# Fitting an antibody to the EIIB component of a PTS system

The target is an EIIB component of the phosphotransferase system (PTS), which bacteria use to import and phosphorylate sugars. The site addressed here is mostly helical and rich in methionine.

Target sequence: MKKILLCCAAGMSTSMVVQRMEKAAKEKNIAVEIDAVGLEEFSEQISGCDCCLLGPQIKYKLADFAPLAGKLNKPIAVINMMDYGMMNGEKILAEAISMIENARIAQ

The binder is an antibody Fv, which starts as: VH: QVQLVQSGAEVKKPGASVKVSCKAFGYNFLDSFIHWVRQAPGQGLEWVGWILPDLGSTRYAQKFQGRVTMTRDTSISTAYMELSRLRSDDTAVYYCARQNLFGGGILDSWGQGTMVTVSS VL: DIQMTQSPSSVSASVGDRVTIACQASQYIDDFLNWYQQRPGKAPQLLIYKATSLESGVPSRFSGSGSGTDFTLTINSLQPEDFATYYCQQGDDGVWTFGGGTKLEIK

All structures and outcomes here are computed predictions that have not been checked in the lab. Antibody residues are marked HC (heavy chain) or LC (light chain) and numbered sequentially along each chain. Unmarked residues belong to the target.

One helical stretch of the site presents Met12, Ser13, Met16, Gln19, Arg20 and Lys23. Another presents Met81, Met82, Tyr84, Gly85 and Met86, while loops add Pro56, Gln57 and Met87. In the starting design, our first running best, the LC mainly faces the first stretch, the HC mainly faces the second, and CDR-H3 reaches both.

## The heavy-chain loops around Gly85 and Ser13

Variant 1 combines HC F33T and HC Q99T, and the modelled interaction gets much weaker. Originally, HC Phe33 rests against Met82, Gly85 and Met86, while HC Gln99 hydrogen-bonds to the Gly85 backbone. Threonine may be too short for either job, but the variant cannot be placed reliably on the target, so its contacts are unknown.

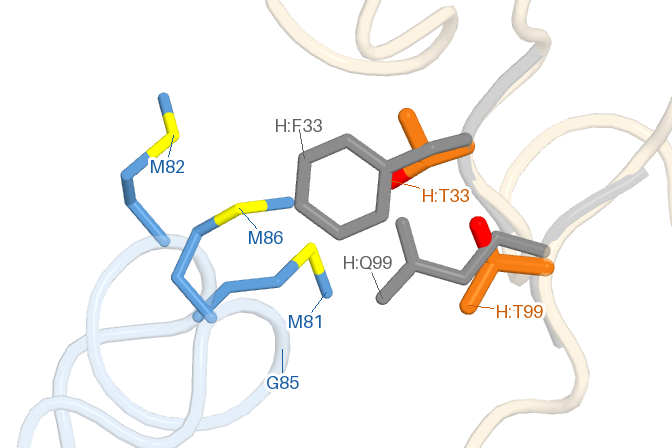
HC F33T and HC Q99T overlaid on the earlier pose, with old side chains in gray, new ones in orange, and target Met81, Met82, Gly85 and Met86 in blue. Throughout, dashed lines are the polar contacts of just the one model drawn; the discussion ignores those that don't recur across predictions.

With HC S57W and HC G103Y, variant 2 has a far weaker modelled interaction. Beforehand, HC Ser57 only grazes Met82, and the HC Gly103 backbone hydrogen-bonds to Ser13. No dependable binding arrangement emerges afterward. Both mutations replace a small residue with a large aromatic one, so crowding is plausible at either position.

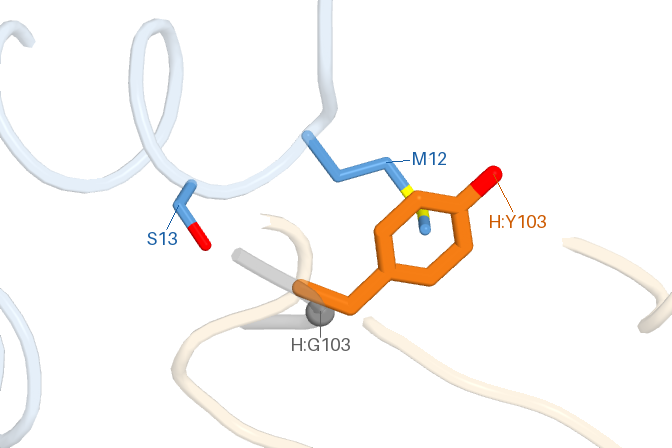
HC G103Y beside target Met12 and Ser13.

Variant 3 pairs HC G103Q with LC D31I, greatly weakening the modelled interaction. LC Asp31 makes only marginal contact with Gln19 to begin with, and the variant's position on the target is uncertain. Two replacements for HC Gly103 have now fared poorly. The loop may need glycine's size or flexibility near Ser13, although neither replacement comes alone.

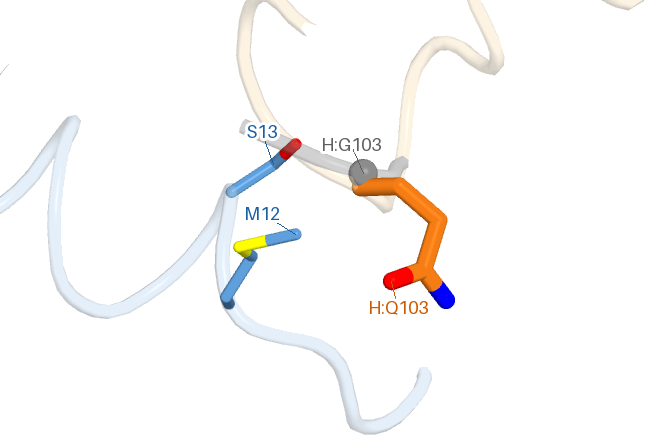
HC G103Q beside target Met12 and Ser13.

In variant 4, HC L52F and HC L101V make the modelled interaction much stronger. HC Phe52 touches Met81 and Met82 just as leucine does, but an aromatic ring offers a broad face that often suits methionine's polarizable sulfur. HC Val101 keeps the Met81 contact, trades Tyr84 for Gly85, and gives up a backbone hydrogen bond to Ser13. Nearby, HC Phe102 gains contact with Pro56, and HC Asp54 leaves Met81.

The loops may be settling into a better fit, though the two contributions cannot be separated. Both mutations carry forward into the new running best.

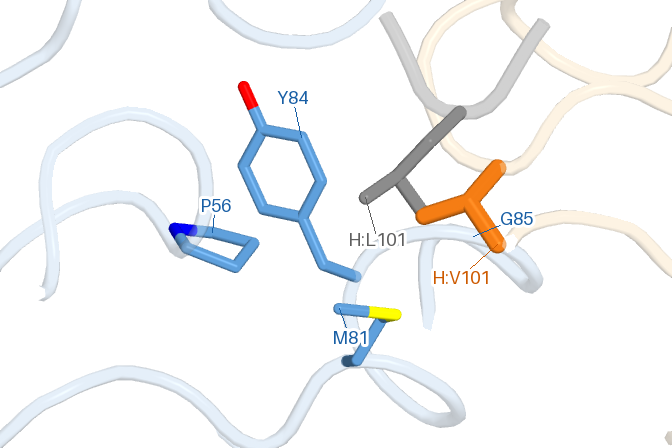
HC L101V among target Pro56, Met81, Tyr84 and Gly85.

## Arg20 and the aromatic contacts

Variant 5 introduces HC D54Y and LC G91E, leaving the modelled interaction about the same. HC Asp54 has no consistent partner by now, and tyrosine merely brushes Lys59. LC Glu91 retains glycine's backbone hydrogen bond to Arg20 and adds a salt bridge to it. However, LC Asp92 loses its own bridge to Arg20, and HC Trp50 loses Met82. Exchanging one acidic partner for another may bring little net benefit. Neither mutation is kept from this variant.

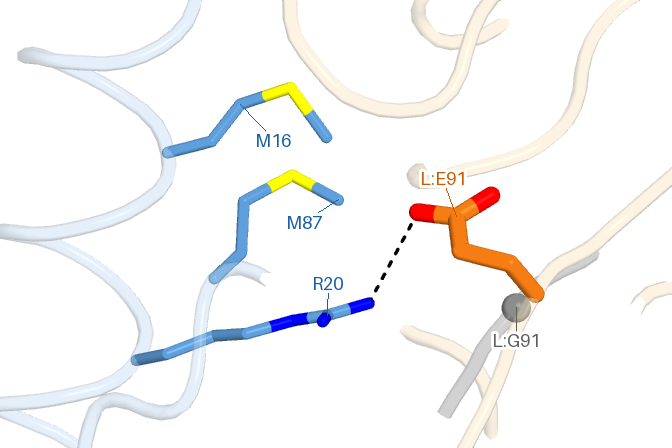
LC G91E with target Met16, Arg20 and Met87.

HC F52D and HC F102D, in variant 6, leave the modelled interaction far weaker. In the running best, HC Phe52 covers Met81 and Met82. HC Phe102 lies against Pro56, Gln57 and Tyr84, and its backbone hydrogen-bonds to Ser13. The variant yields no trustworthy pose. A likely reason is that aspartate removes the rings' packing surface and brings a charge that is costly to bury.

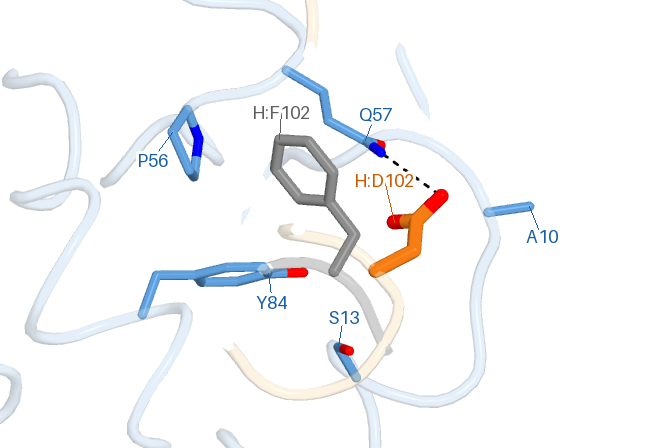
HC F102D near target Ser13, Pro56, Gln57 and Tyr84.

Variant 7 carries HC F33L and HC S57G, and the modelled interaction weakens sharply. The mutations remove the ring that spans Met82, Gly85 and Met86, along with a serine side chain that now rests on Met82. The new contacts cannot be assigned with confidence. Hydrophobicity alone may be insufficient at HC 33, though the glycine could also be loosening CDR-H2.

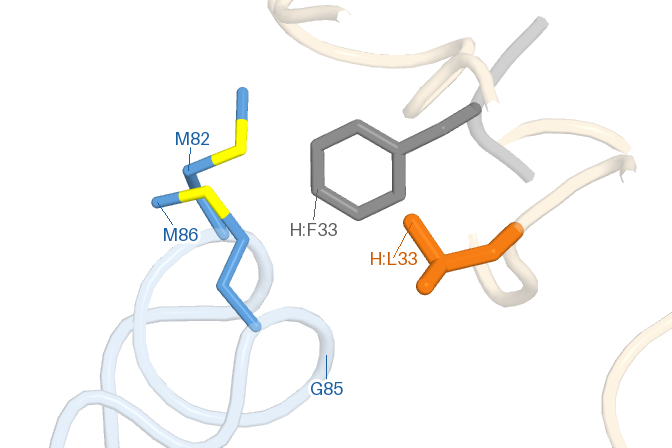
HC F33L facing target Met82, Gly85 and Met86.

For variant 8, HC D31Y and HC W50F produce a much weaker modelled interaction. HC Tyr31 turns aspartate's glancing contact with Met81 into fuller packing, and HC Phe50 reaches Met82 and Met86 as tryptophan does. These contacts do not explain the drop. Variant 4 remains the running best.

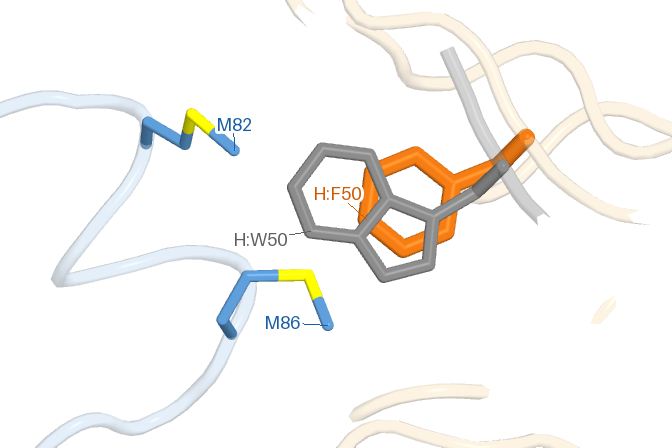
HC W50F next to target Met82 and Met86.

## Where CDR-H3 and the light chain meet Met16 and Met86

Variant 9 brings together HC G105L and LC G91E, and the modelled interaction gets stronger. HC Gly105 scarcely reaches Met87, whereas leucine nestles against Met16, Met86 and Met87. LC Glu91 keeps the backbone hydrogen bond to Arg20, takes over the salt bridge from LC Asp92, and also touches Met86. Elsewhere, LC Lys50 gains contact with Met12, and HC Gly103 loses its hydrogen bond to Ser13.

Since the earlier variant containing LC G91E makes little difference, it is tempting to infer that leucine helps by filling a nonpolar gap. Neither mutation is tested alone, however. Both join the running best.

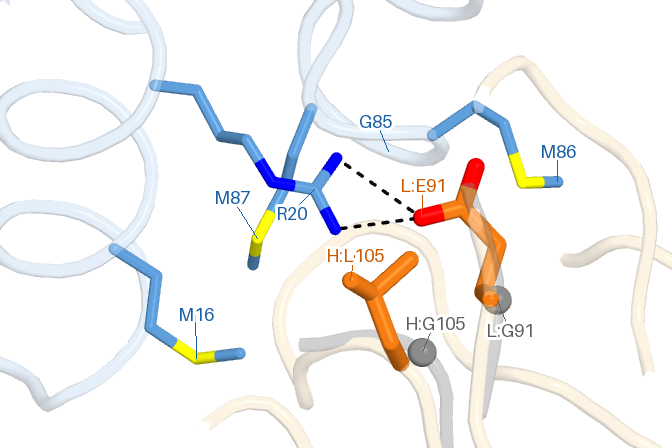
HC G105L and LC G91E among target Met16, Arg20, Met86 and Met87.

With HC L105Y and LC F32T in variant 10, the modelled interaction becomes far weaker. No reliable pose is found to compare with the old one, where HC Leu105 sits among methionines and LC Phe32 lies across Met16, Gln19 and Arg20. Tyrosine may be too bulky for the first space, and threonine too small to cover the second.

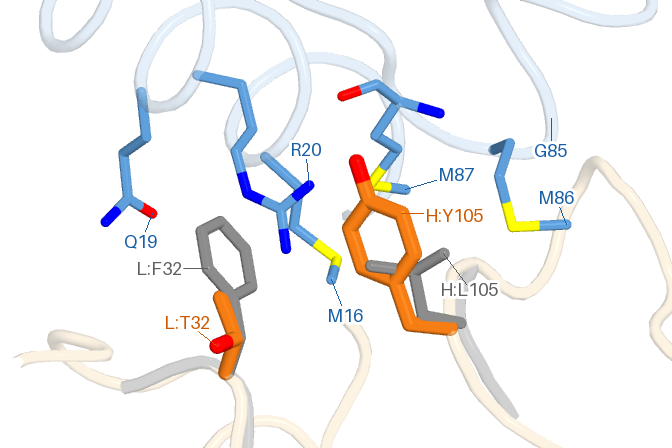
HC L105Y and LC F32T overlaid on the earlier pose, with target Met16, Gln19, Arg20, Met86 and Met87.

Variant 11, with HC W50Y and LC E91Y, also weakens the modelled interaction greatly. HC Tyr50 keeps tryptophan's contact with Met86 but misses Met82. LC Tyr91 preserves the backbone hydrogen bond to Arg20 and shifts its packing from Met86 to Met16, but it has no charge for a salt bridge. Reduced methionine coverage and the lost charge pair could both contribute.

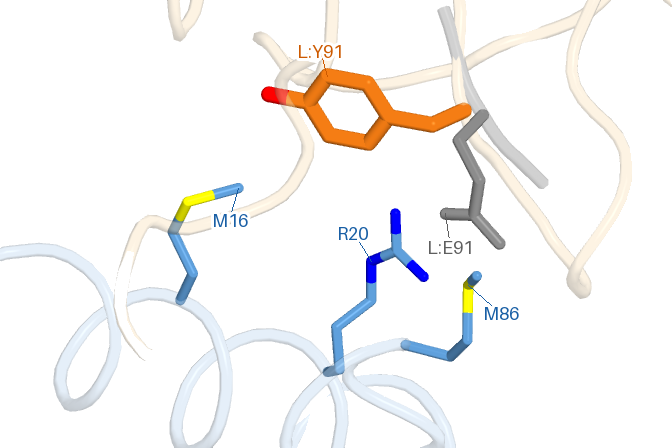
LC E91Y with target Met16, Arg20 and Met86.

## The surface from Met81 to Met87

In variant 12, HC F52L and HC V101L restore two starting residues, and the modelled interaction gets weaker. HC Leu52 still meets Met81 and Met82, while HC Leu101 keeps Met81 but misses Gly85. HC Ser57 leaves Met82, LC Lys50 leaves Met12, and LC Glu91 loses its backbone hydrogen bond to Arg20.

In exchange, HC Asp54 touches Met81, HC Gly103 hydrogen-bonds to Ser13, and LC Asp30 hydrogen-bonds to Gln19. Such widespread changes suggest that the phenylalanine and valine pair affects how the whole Fv sits.

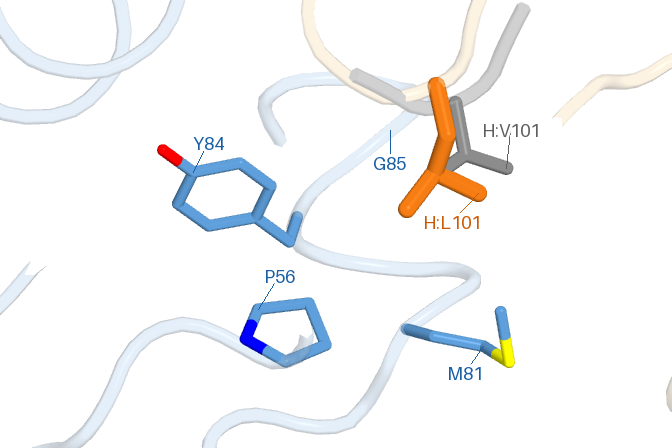
HC V101L among target Pro56, Met81, Tyr84 and Gly85.

HC S57G and HC L105N give variant 13 a weaker modelled interaction. Glycine reduces the HC 57 contact with Met82 to a faint touch. Asparagine, close to leucine in size but polar, keeps Met16 while losing Met86 and Met87. LC Phe32 also stops packing against Arg20, and LC Lys50 against Met16. A new backbone hydrogen bond from HC Val101 to Ser13 apparently cannot make up for the lost packing.

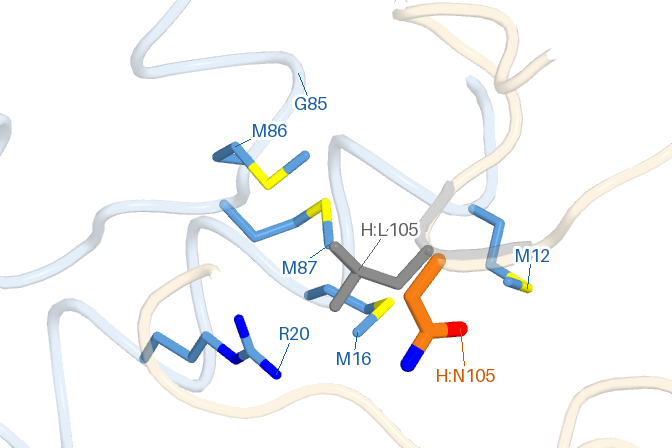
HC L105N near target Met16, Arg20, Met86 and Met87.

Variant 14 makes HC W50M and LC E91G, and the modelled interaction weakens. HC Met50 holds on to Met86 but not Met82. LC Gly91 keeps none of glutamate's steady contacts with Arg20 and Met86, and LC Trp96 loses Met86 too. LC Asp30 now forms a salt bridge with Arg20, and the HC Val101 and HC Gly103 backbones hydrogen-bond to Ser13. Again, new polar contacts seem insufficient to offset the losses.

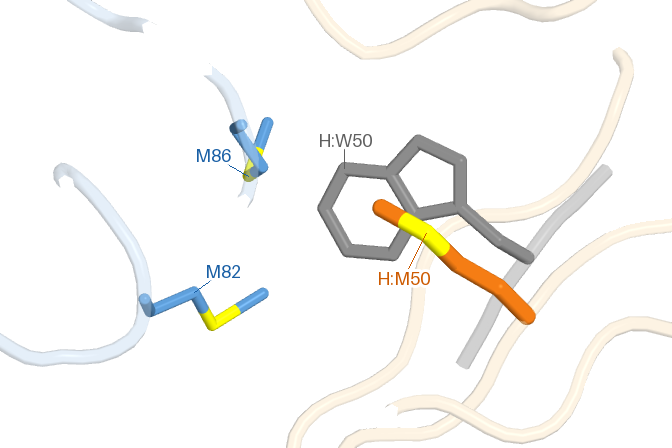
HC W50M next to target Met82 and Met86.

Combining HC F52L with LC D31F, variant 15 shows a weaker modelled interaction. HC Leu52 retains Met81 and Met82, while LC Phe31 replaces aspartate's hydrogen bond to Gln19 with packing, and LC Phe32 loses that residue. As in variant 12, HC Asp54 gains Met81, HC Ser57 leaves Met82, and LC Glu91 loses its backbone bond to Arg20. The repeated pattern hints that the ring at HC 52 helps position the binder, though the lost Gln19 bond may matter too.

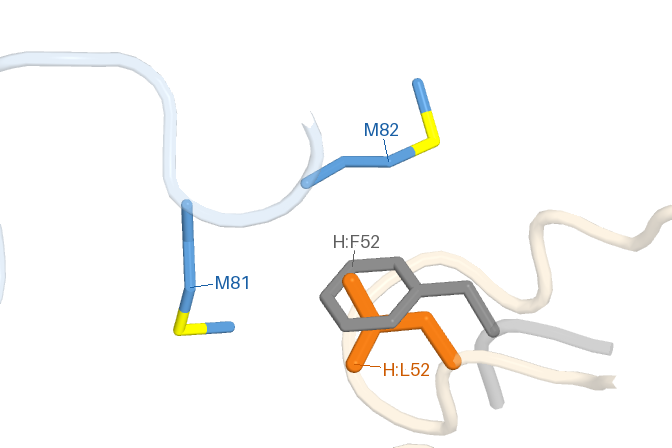
HC F52L against target Met81 and Met82.

## The whole interface

The best design overall is variant 9, which carries HC L52F, HC L101V, HC G105L and LC G91E. Its modelled interaction is much stronger than that of the starting design, and its interface is predicted with confidence.

Final sequence: VH: QVQLVQSGAEVKKPGASVKVSCKAFGYNFLDSFIHWVRQAPGQGLEWVGWIFPDLGSTRYAQKFQGRVTMTRDTSISTAYMELSRLRSDDTAVYYCARQNVFGGLILDSWGQGTMVTVSS VL: DIQMTQSPSSVSASVGDRVTIACQASQYIDDFLNWYQQRPGKAPQLLIYKATSLESGVPSRFSGSGSGTDFTLTINSLQPEDFATYYCQQEDDGVWTFGGGTKLEIK

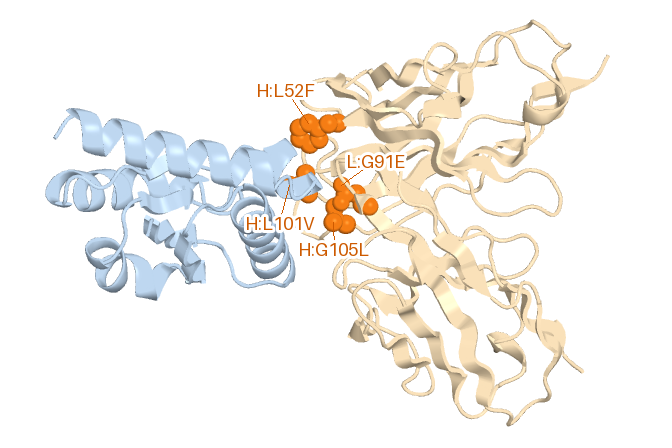
The final complex, with the target in pale blue, the binder in pale orange, and side chains that differ from the start as orange spheres.

Because mutations come in pairs, preferences at single positions remain inferences. Above all, the predictions favor closely fitted nonpolar cover for the target's methionines. That means aromatic HC Phe33, HC Trp50 and HC Phe52 over Met81, Met82 and Met86, compact HC Val101 beside Gly85, and aliphatic HC Leu105 among Met16, Met86 and Met87. HC Phe102 extends the cover to Pro56 and Tyr84, while LC Phe32, LC Tyr49 and LC Trp96 meet Met16, Met12 and Met86, respectively.

Around this packing, the favored design supplies polar partners: acidic LC Glu91 for Arg20, LC Asp31 and LC Lys50 for Gln19, HC Gln99 for the Gly85 backbone, and the CDR-H3 backbone for Ser13.

The predictions argue against shrinking the central aromatics or replacing them with charges, enlarging HC Gly103, putting a polar or bulkier residue in place of HC Leu105, and giving up methionine packing for extra hydrogen bonds.